# Tuning a Two-Helix Minibinder

The starting design is a 75-residue minibinder whose two helices lie against a loop-rich surface of its target, the dinitrogenase iron-molybdenum cofactor protein from Enterobacterales.

Target sequence: MITAIPVNDDRVANHFTKASHLVLVDERGVELSRTENPALGADCSGKRKLVDLLVQQQVSRVVVRNIGERMLGKLLGHQIAVYQTDCGRRLFTELCDPDTRVLTELNKPEQGTPVL

Starting design: HHLSEKEKKEKARLYEYYATQAEIAFKAQQEALREYREAGPKANSPAFRENFYRRYSELDARVEKYDRLASELKQ

Predicted structure:
Amino acid sequence: MITAIPVNDDRVANHFTKASHLVLVDERGVELSRTENPALGADCSGKRKLVDLLVQQQVSRVVVRNIGERMLGKLLGHQIAVYQTDCGRRLFTELCDPDTRVLTELNKPEQGTPVL
Amino acid sequence: HHLSEKEKKEKARLYEYYATQAEIAFKAQQEALREYREAGPKANSPAFRENFYRRYSELDARVEKYDRLASELKQ
């Protein structure tokens, strides 16, 4: 199981598509890779490249603070599970601690934000 | 260049302030989103949606601002 986490400086980014980097972790939270987020910037093809990267890297789930309705729908359509944390600017490593982990599954596109 | 002990302490206090403001704004943003999701038929009201968009956007801008300010102080 590979989880993608959008980060700025090792902390979970506010918006999935605006993060500077994507960290891929295994089920124990060990960092497998770190890449620049292809969706960052004004390039309208960047969001497609982000989804392609997740599919190519066999990412099975994503953990986010916020995600837009359209991006959520795209991820669900590729059978990528999406979880929302109710915590703010946490280190991505804290998401693997069961004592601090509060995750809510987003399984319908309308559960994304209607803005951004 | 080496920061003095006083400068390191001041920088750490400013970081804590920015990180705290970001967390406060984020929690308010999530509360607003939860209220919107739980609104039921009220979400069909244009006035209700416009109020949500305005508040959510203001909070989002605050989160982004303080996240950036905190990150700029980290080394």
């Amino acid at each position: 199981m590979i989880t993608a986490i959008p980060v700025n400086d090792d902390r979970v980014a506010n918006h999935f598509t605006k993060a500077s980097h994507l960290v891929l972790v295994d089920e124990r939270g060990v960092e497998l890779s770190r890449t620049e987020n292809p969706a960052l910037g004004a390039d309208c093809s960047g969001k497609r490249k982000l989804v392609d990267l997740l599919v190519q890297q066999q990412v099975s789930r994503v953990v986010v603070r916020n995600i837009g309705e359209r991006m959520l729908g795209k991820l669900l359509g590729h059978q990528i599970a999406v979880y929302q944390t109710d915590c703010g600017r946490r280190l991505f490593t804290e998401l693997c601690d069961p004592d601090t982990r509060v995750l809510t599954e987003l399984n319908k596109p309308e559960q994304g934000t209607p803005v951004l | 260049h080496h920061l003095s002990e006083k400068e390191k302490k001041e920088k750490a206090r400013l970081y804590e302030y920015y990180a705290t403001q970001a967390e406060i704004a984020f929690k308010a943003q999530q509360e607003a989103l939860r209220e919107y999701r739980e609104a039921g038929p009220k979400a069909n009201s244009p006035a209700f949606r416009e109020n949500f968009y305005r508040r959510y956007s203001e909070l989002d801008a605050r989160v982004e601002k303080y996240d950036r300010l905190a990150s700029e102080l980290k080394q």

On the binder's first helix, Gln29 and Gln30 hydrogen-bond to target Asn66. On the second, Asp60 hydrogen-bonds to target Asn14 and His15, and Asp67 forms salt bridges with target Arg65 and Arg89. The binder's Tyr36, Phe52 and Tyr53 gather around target Pro114.

All structures and outcomes here are predictions, with no experimental measurements behind them. Each mutant is made from the best design so far and compared with it, and only improvements are carried forward.

## 1. Positions 23, 53 and 74

After Glu23Asn, Tyr53Lys and Lys74Arg, does the binder hold the target more or less avidly? Much more avidly, the prediction says.

On the first helix, Asn23 rests against target Asp86, and losing glutamate's charge may ease that approach. On the second, Lys53 trades tyrosine's packing on target Pro114 and Val115 for Leu116, while Arg74 forms a salt bridge with target Asp10 that lysine lacked. The pose also shifts, and no single mutation can be credited. All three are carried forward.

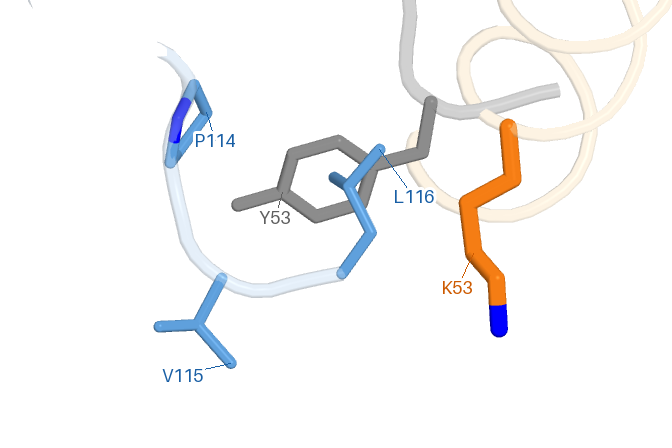
Tyr53Lys beside target Pro114, Val115 and Leu116, with the old side chain gray, the new one orange and target residues blue. Only one of the repeated predictions is pictured each time, with dashes for its possible hydrogen bonds; a bond that most other predictions lack is treated as absent in the text.

## 2. Position 71

Up, down or flat: predicted binding after Ser71His? Sharply down.

Late in the second helix, serine hydrogen-bonds to target Asp10. Histidine gives that up and leans on target Arg11, suggesting that its ring is too bulky for the niche.

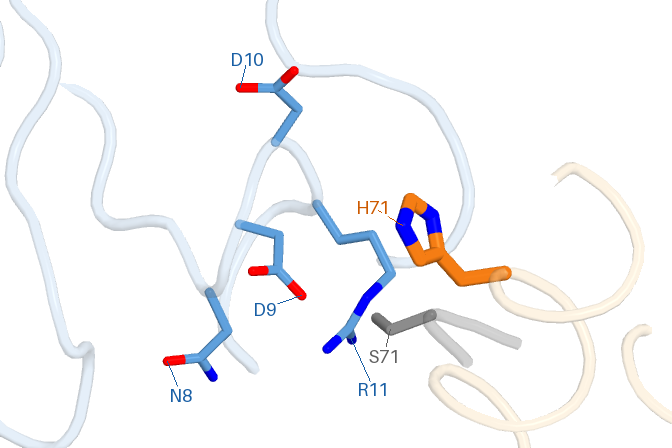
Ser71His with target Asn8, Asp9, Asp10 and Arg11.

## 3. Position 30

Would you expect the Gln30Thr mutant to bind more tightly or more loosely? Far more loosely, as modelled.

Glutamine reaches from the first helix to hydrogen-bond with target Asn66 and Gln84. Threonine keeps no steady contact; though polar, it is probably too short.

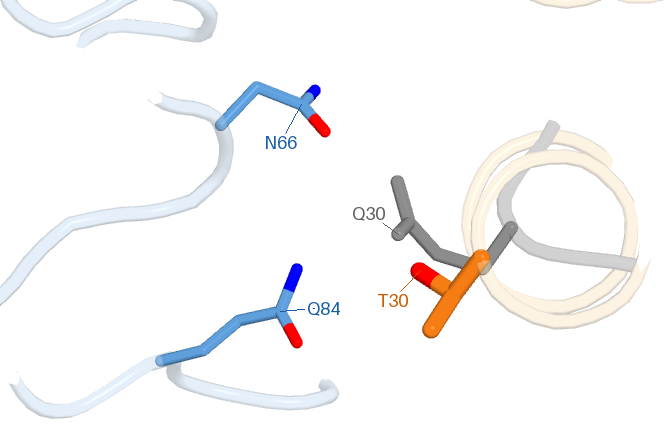
Gln30Thr with target Asn66 and Gln84.

## 4. Position 60

Does Asp60His make the association less stable? Yes, it is predicted to be much less stable.

Midway along the second helix, aspartate hydrogen-bonds to target Asn14 and His15. Histidine keeps Asn14 but loses His15, and neighboring Glu64 loses its own bond to Asn14. A compact acid seems to fit this polar cluster better than a ring.

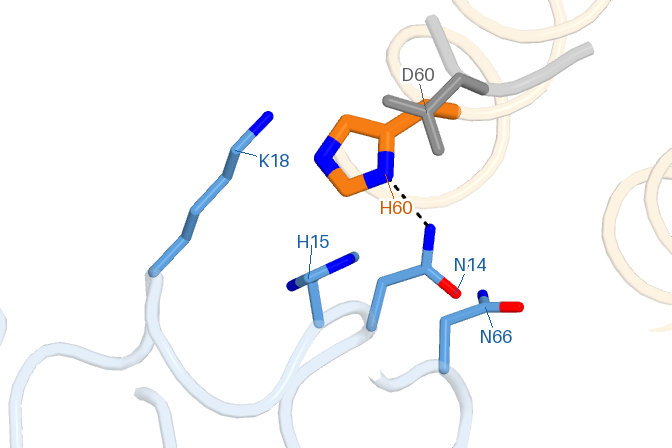
Asp60His with target Asn14, His15, Lys18 and Asn66.

## 5. Positions 29, 43 and 53

How does binding shift, if at all, with Gln29Leu, Ala43Gly and Lys53Tyr? The prediction shifts steeply downward.

No reliable pose emerges. Gly43 alters a loop position with no steady target contact, and Tyr53 restores a residue the starting design accommodated. Suspicion therefore falls on Leu29, which cannot make glutamine's hydrogen bond to target Asn66, though it is not tested alone.

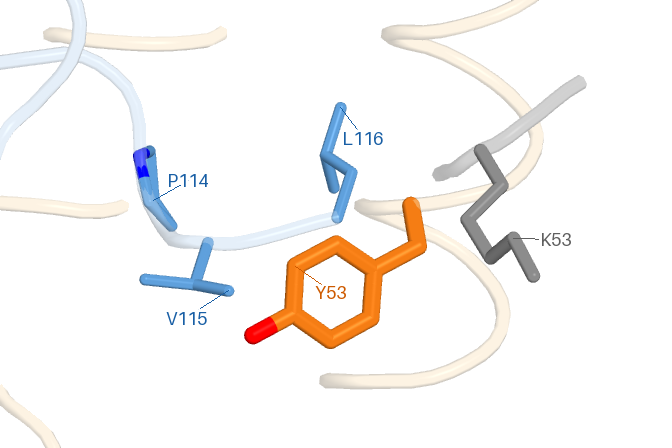
Lys53Tyr with target Pro114, Val115 and Leu116.

## 6. Position 33

True or false: Leu33Ile changes binding very little? False; predicted binding improves.

Leucine on the first helix packs against target Pro114. Isoleucine, branching nearer the backbone, also meets Thr113, which suggests a closer fit to this stretch. Elsewhere, Tyr36 gains target Val115, and Asn23 and Gln29 gain hydrogen bonds to target Arg89 and Asn14, respectively, though Glu16 loses a salt bridge with Arg89. This mutant becomes the best design so far.

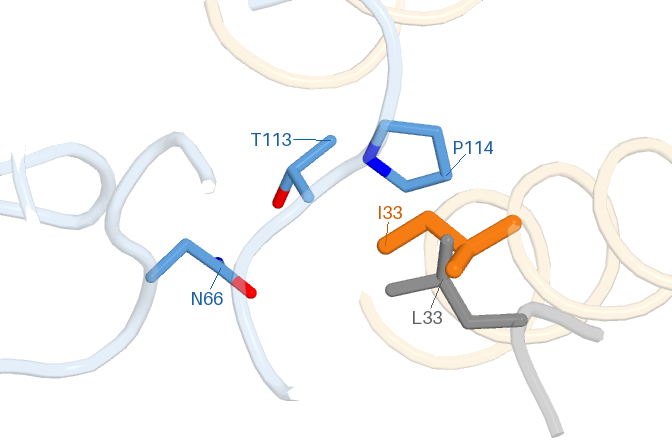
Leu33Ile with target Asn66, Thr113 and Pro114.

## 7. Positions 52, 57 and 70

With Phe52Met, Ser57Thr and Ala70Lys in the second helix, is binding more or less avid? Far less avid, by prediction.

The mutant cannot be placed with confidence. Phe52 had covered target Thr113, Pro114 and Val115, and Ser57 had hydrogen-bonded to target Lys18. Losing the flat ring, crowding the serine site or putting lysine near target Arg89 could each contribute.

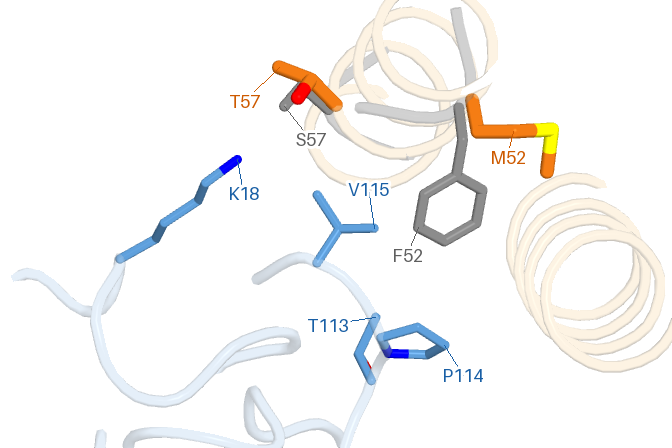
Phe52Met and Ser57Thr, with the mutant laid onto the earlier design's pose, beside target Lys18, Thr113, Pro114 and Val115.

## 8. Positions 19, 60 and 70

Is binding up, down or flat after Ala19Pro, Asp60Glu and Ala70Leu? Well down, in the model.

Pro19 still touches target Arg89, but proline tends to disrupt a helix. Glu60 switches its hydrogen bond from target Asn14 to His15, and Leu70 meets target Arg11. The pose shifts, and the causes cannot be separated.

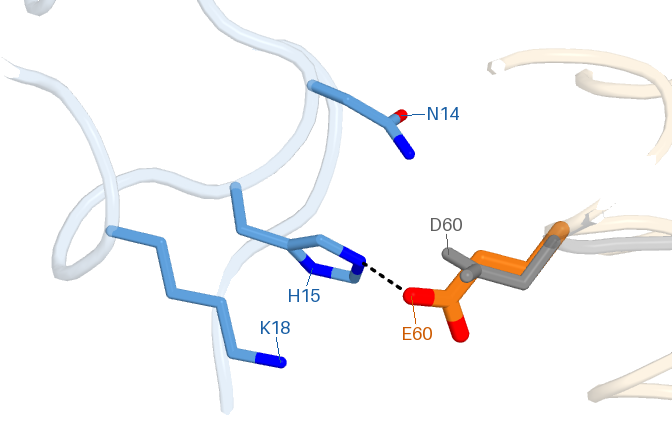
Asp60Glu, with the old binder laid onto the new pose, beside target Asn14, His15 and Lys18.

## 9. Positions 26, 60 and 67

Do Phe26Tyr, Asp60Glu and Asp67Ser tighten or loosen binding? They are expected to loosen it greatly.

On the first helix, Tyr26 keeps target Arg65 and adds Asp86. Glu60 retains the bond to target Asn14, but Ser67 gives up the salt bridges and only grazes target Arg11 and Arg89. Ile33 and Arg37 also slip off target Pro114. Any of the mutations could be responsible.

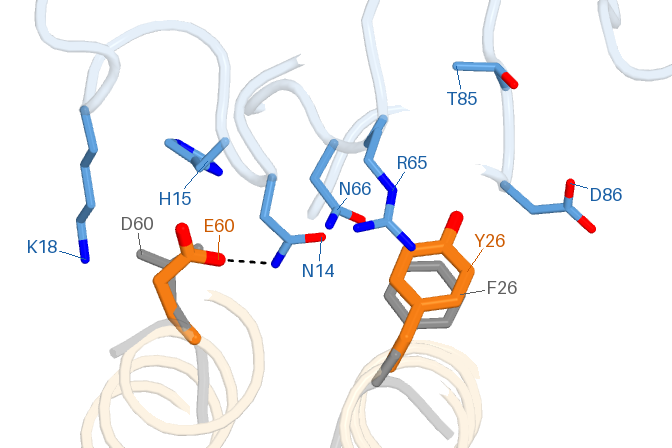
Phe26Tyr and Asp60Glu with target Asn14, His15, Lys18, Arg65, Asn66, Thr85 and Asp86.

## 10. Position 67

Does Asp67Leu destabilize the association? No, computed stability is about the same.

The salt bridges from the second helix to target Arg65 and Arg89 disappear, but leucine packs against target Arg11, Gly88 and Arg89. Arginine has a nonpolar stalk, so packing may compensate for the lost charge pairing. Asp67 stays.

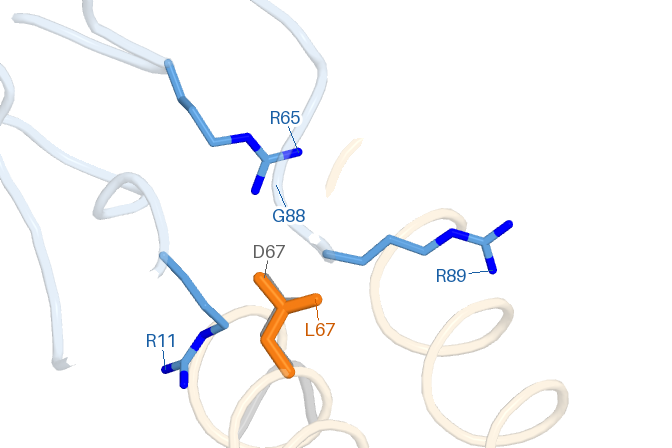
Asp67Leu with target Arg11, Arg65, Gly88 and Arg89.

## 11. Position 63

Which way, if any, does Val63Met move binding? Strongly downward, according to the prediction.

Valine on the second helix sits against target Asn14. Methionine extends to Arg65 as well, but Gln29 loses its bond to target Asn14 and Ile33 leaves target Thr113. The longer side chain probably crowds the interface.

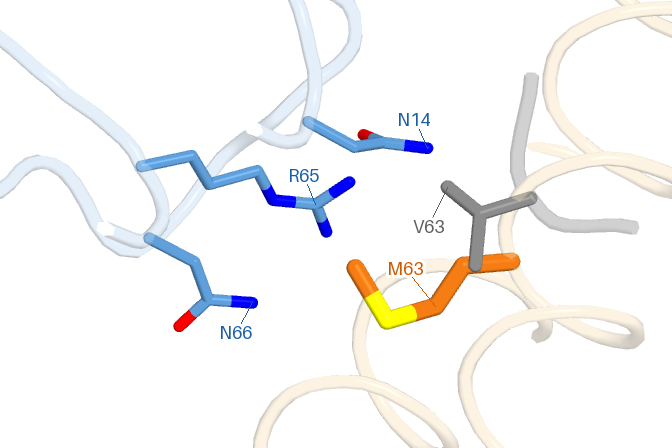
Val63Met with target Asn14, Arg65 and Asn66.

## 12. Position 11

True or false: the binder mutation Lys11Arg makes little difference? True, as predicted.

Early in the first helix, neither side chain touches the target steadily, and the charge is unchanged. Lys11 stays.

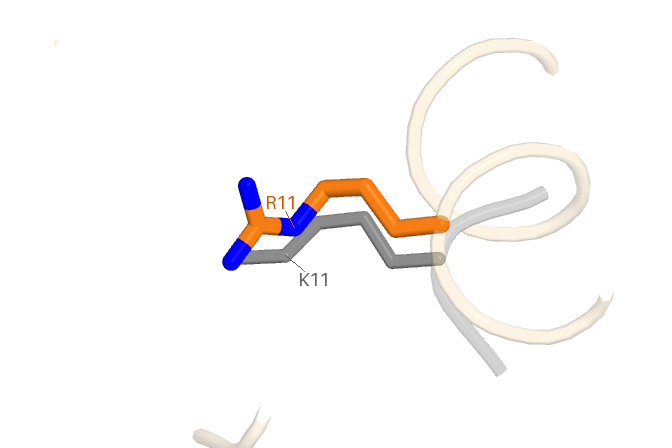
Lys11Arg, with no target residue close enough to draw.

## 13. Position 74

After Arg74His, does the binder engage more or less avidly? Much less avidly, the model suggests.

At the end of the second helix, arginine now only brushes target Arg89, whereas histidine hydrogen-bonds to target Arg11. The pose shifts, however, costing Asn23 its bond to target Arg89, Gln29 its bond to Asn14 and Tyr36 its packing on Val115. The new bond may come at the expense of the wider fit.

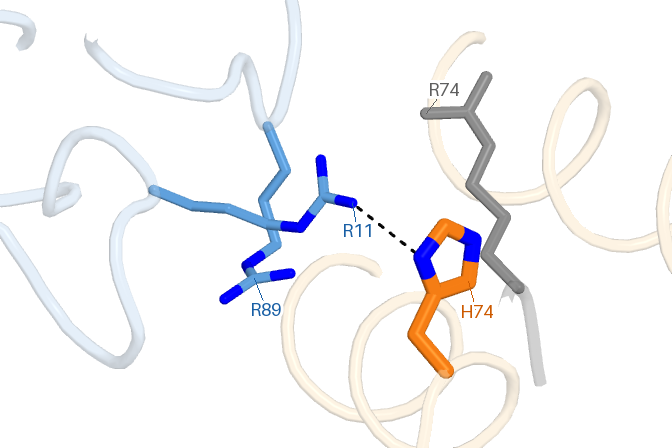
Arg74His with target Arg11 and Arg89.

## 14. Position 45

Up, down or flat after Ser45Asp? Predicted binding is flat.

This position lies in the loop between the helices, and neither residue makes steady target contact, so the added charge apparently matters little. Ser45 stays.

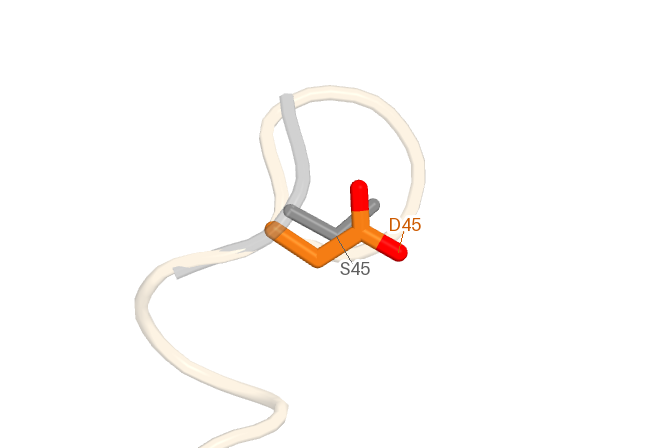
Ser45Asp, with no target residue near enough to show.

## 15. Positions 29, 60 and 67

Would a mutant with Gln29Leu, Asp60Ser and Asp67Glu bind more tightly or more loosely? Far more loosely, in the prediction.

No dependable pose is found. Gln29 and Asp60 had both hydrogen-bonded to target Asn14, and Gln29 also to Asn66, so this polar cluster is plausibly disturbed from both helices. Glu67 keeps its charge, but its longer reach may also matter.

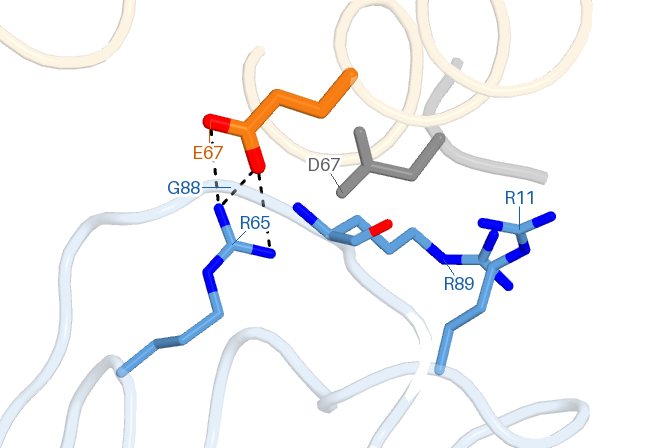
Asp67Glu with target Arg11, Arg65, Gly88 and Arg89.

## 16. Positions 49, 52 and 56

Do Arg49Gln, Phe52Ile and Tyr56Asn make the complex less stable? Yes, much less stable, as computed.

The binder's placement is again uncertain. On the second helix, Arg49 had merely skimmed target Val115, but Phe52 had covered target Thr113 through Val115. Tyr56 had hydrogen-bonded to target His15 and packed on Thr113 and Leu116. Removing both rings likely strips away important packing.

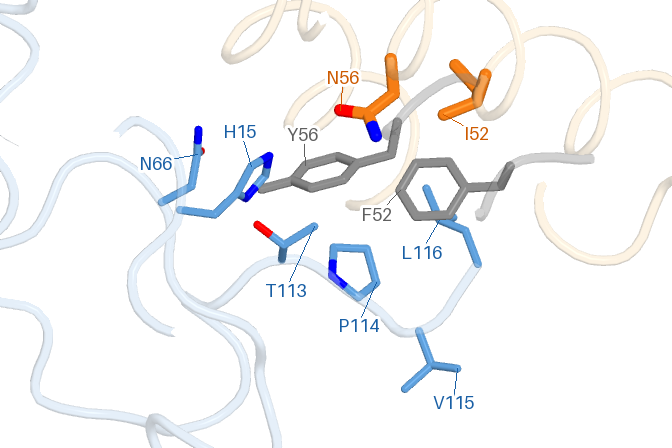
Tyr56Asn and Phe52Ile with target His15, Asn66, Thr113, Pro114, Val115 and Leu116.

## 17. Positions 37, 60 and 71

How does binding respond to Arg37His, Asp60Glu and Ser71Ala? It is predicted to fall steeply.

Arginine on the first helix hydrogen-bonds to the backbone of target Glu110, Gln111 and Gly112; of these bonds, the shorter histidine keeps only that to Glu110. Glu60 trades target Asn14 for His15, while Ala71 still touches target Arg11. The lost backbone bonds are a plausible cause, but so is Glu60, which has fared poorly in every combination.

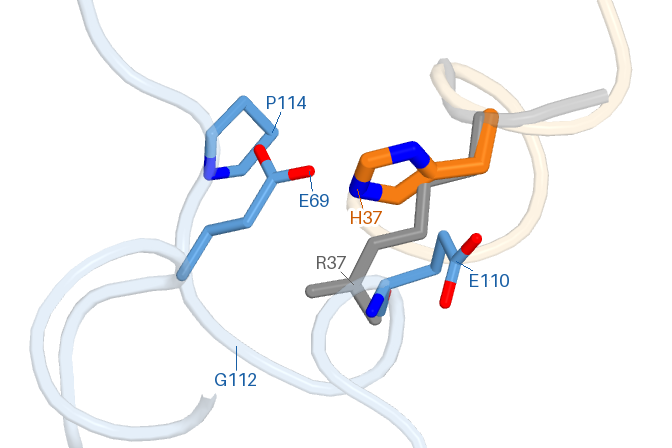
Arg37His, with the old binder laid onto the new pose, beside target Glu69, Glu110, Gly112 and Pro114.

## 18. Positions 29, 68 and 71

True or false: Gln29Met, Arg68Lys and Ser71Ile leave binding much as it is? False; modelled binding deteriorates.

Met29 loses the hydrogen bonds to target Asn14 and Asn66. On the second helix, Lys68 drops a faint contact with target Arg11, and Ile71 packs on target Arg11 and Arg89. The missing amide at 29 is a likely contributor, although bulk at 71 may also count.

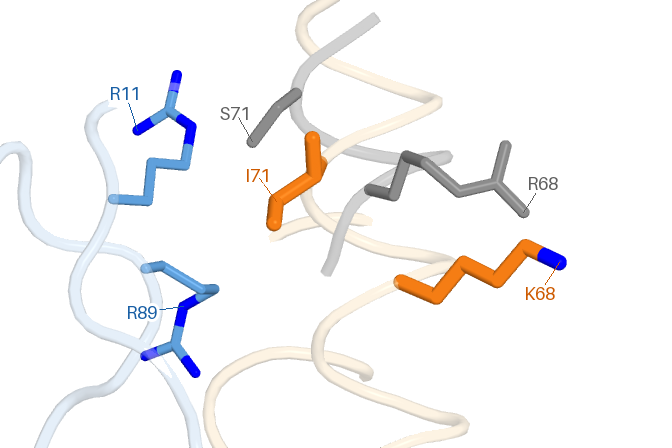
Ser71Ile and Arg68Lys with target Arg11 and Arg89.

## 19. Position 15

With Tyr15Trp, does the binder bind more or less avidly? Apparently neither; predicted binding looks unchanged.

Tyrosine on the first helix now only grazes target Arg89, and tryptophan makes no steady contact, so there seems little to lose. Tyr15 stays.

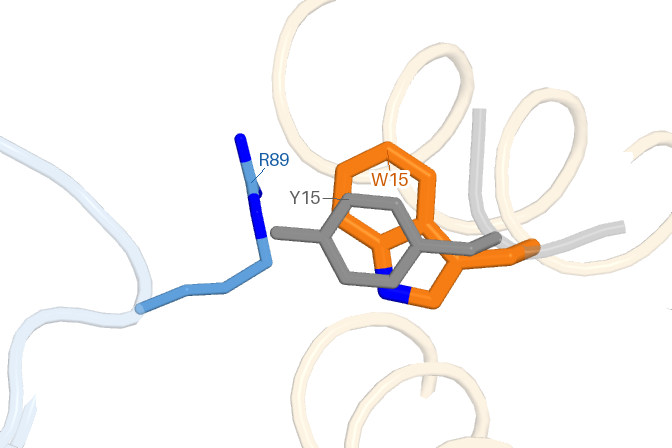
Tyr15Trp with target Arg89.

## What the target wants

The best design overall is the sixth mutant, carrying Glu23Asn, Leu33Ile, Tyr53Lys and Lys74Arg. It has a confidently modelled interface and is predicted to bind far better than the starting design.

Final design: HHLSEKEKKEKARLYEYYATQANIAFKAQQEAIREYREAGPKANSPAFRENFKRRYSELDARVEKYDRLASELRQ

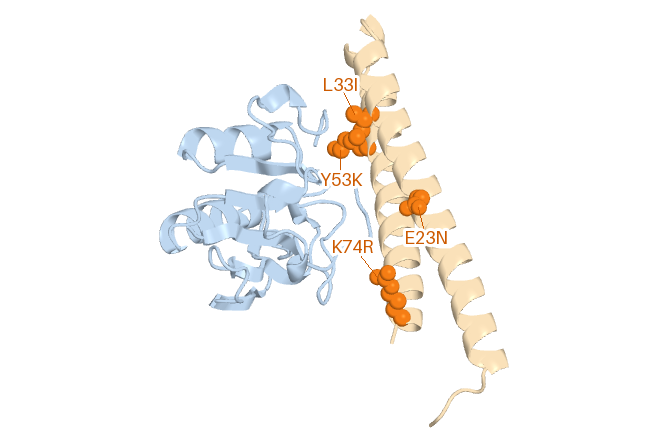
The final complex, with the target pale blue, the binder pale orange and side chains that differ from the start as orange spheres.

Around target Asn14, His15 and Asn66, the predictions favor hydrogen-bonding side chains of the right length: binder Gln29, Gln30 and Asp60, with a compact Val63 alongside. Against target Thr113 through Leu116, they favor isoleucine at binder position 33 and retaining the rings of Tyr36, Phe52 and Tyr56, with Arg37 reaching the nearby target backbone. Support for Gln29, Arg37, Phe52 and Tyr56 comes from combined mutations, and for Tyr36 from contacts alone.

The target's arginines accept either aspartate or leucine at binder position 67, while positions 11, 15 and 45 tolerate the changes tried. The predictions argue against shortening Gln30, lengthening Val63, or placing histidine at 60, 71 or 74, even where the replacement makes a new contact.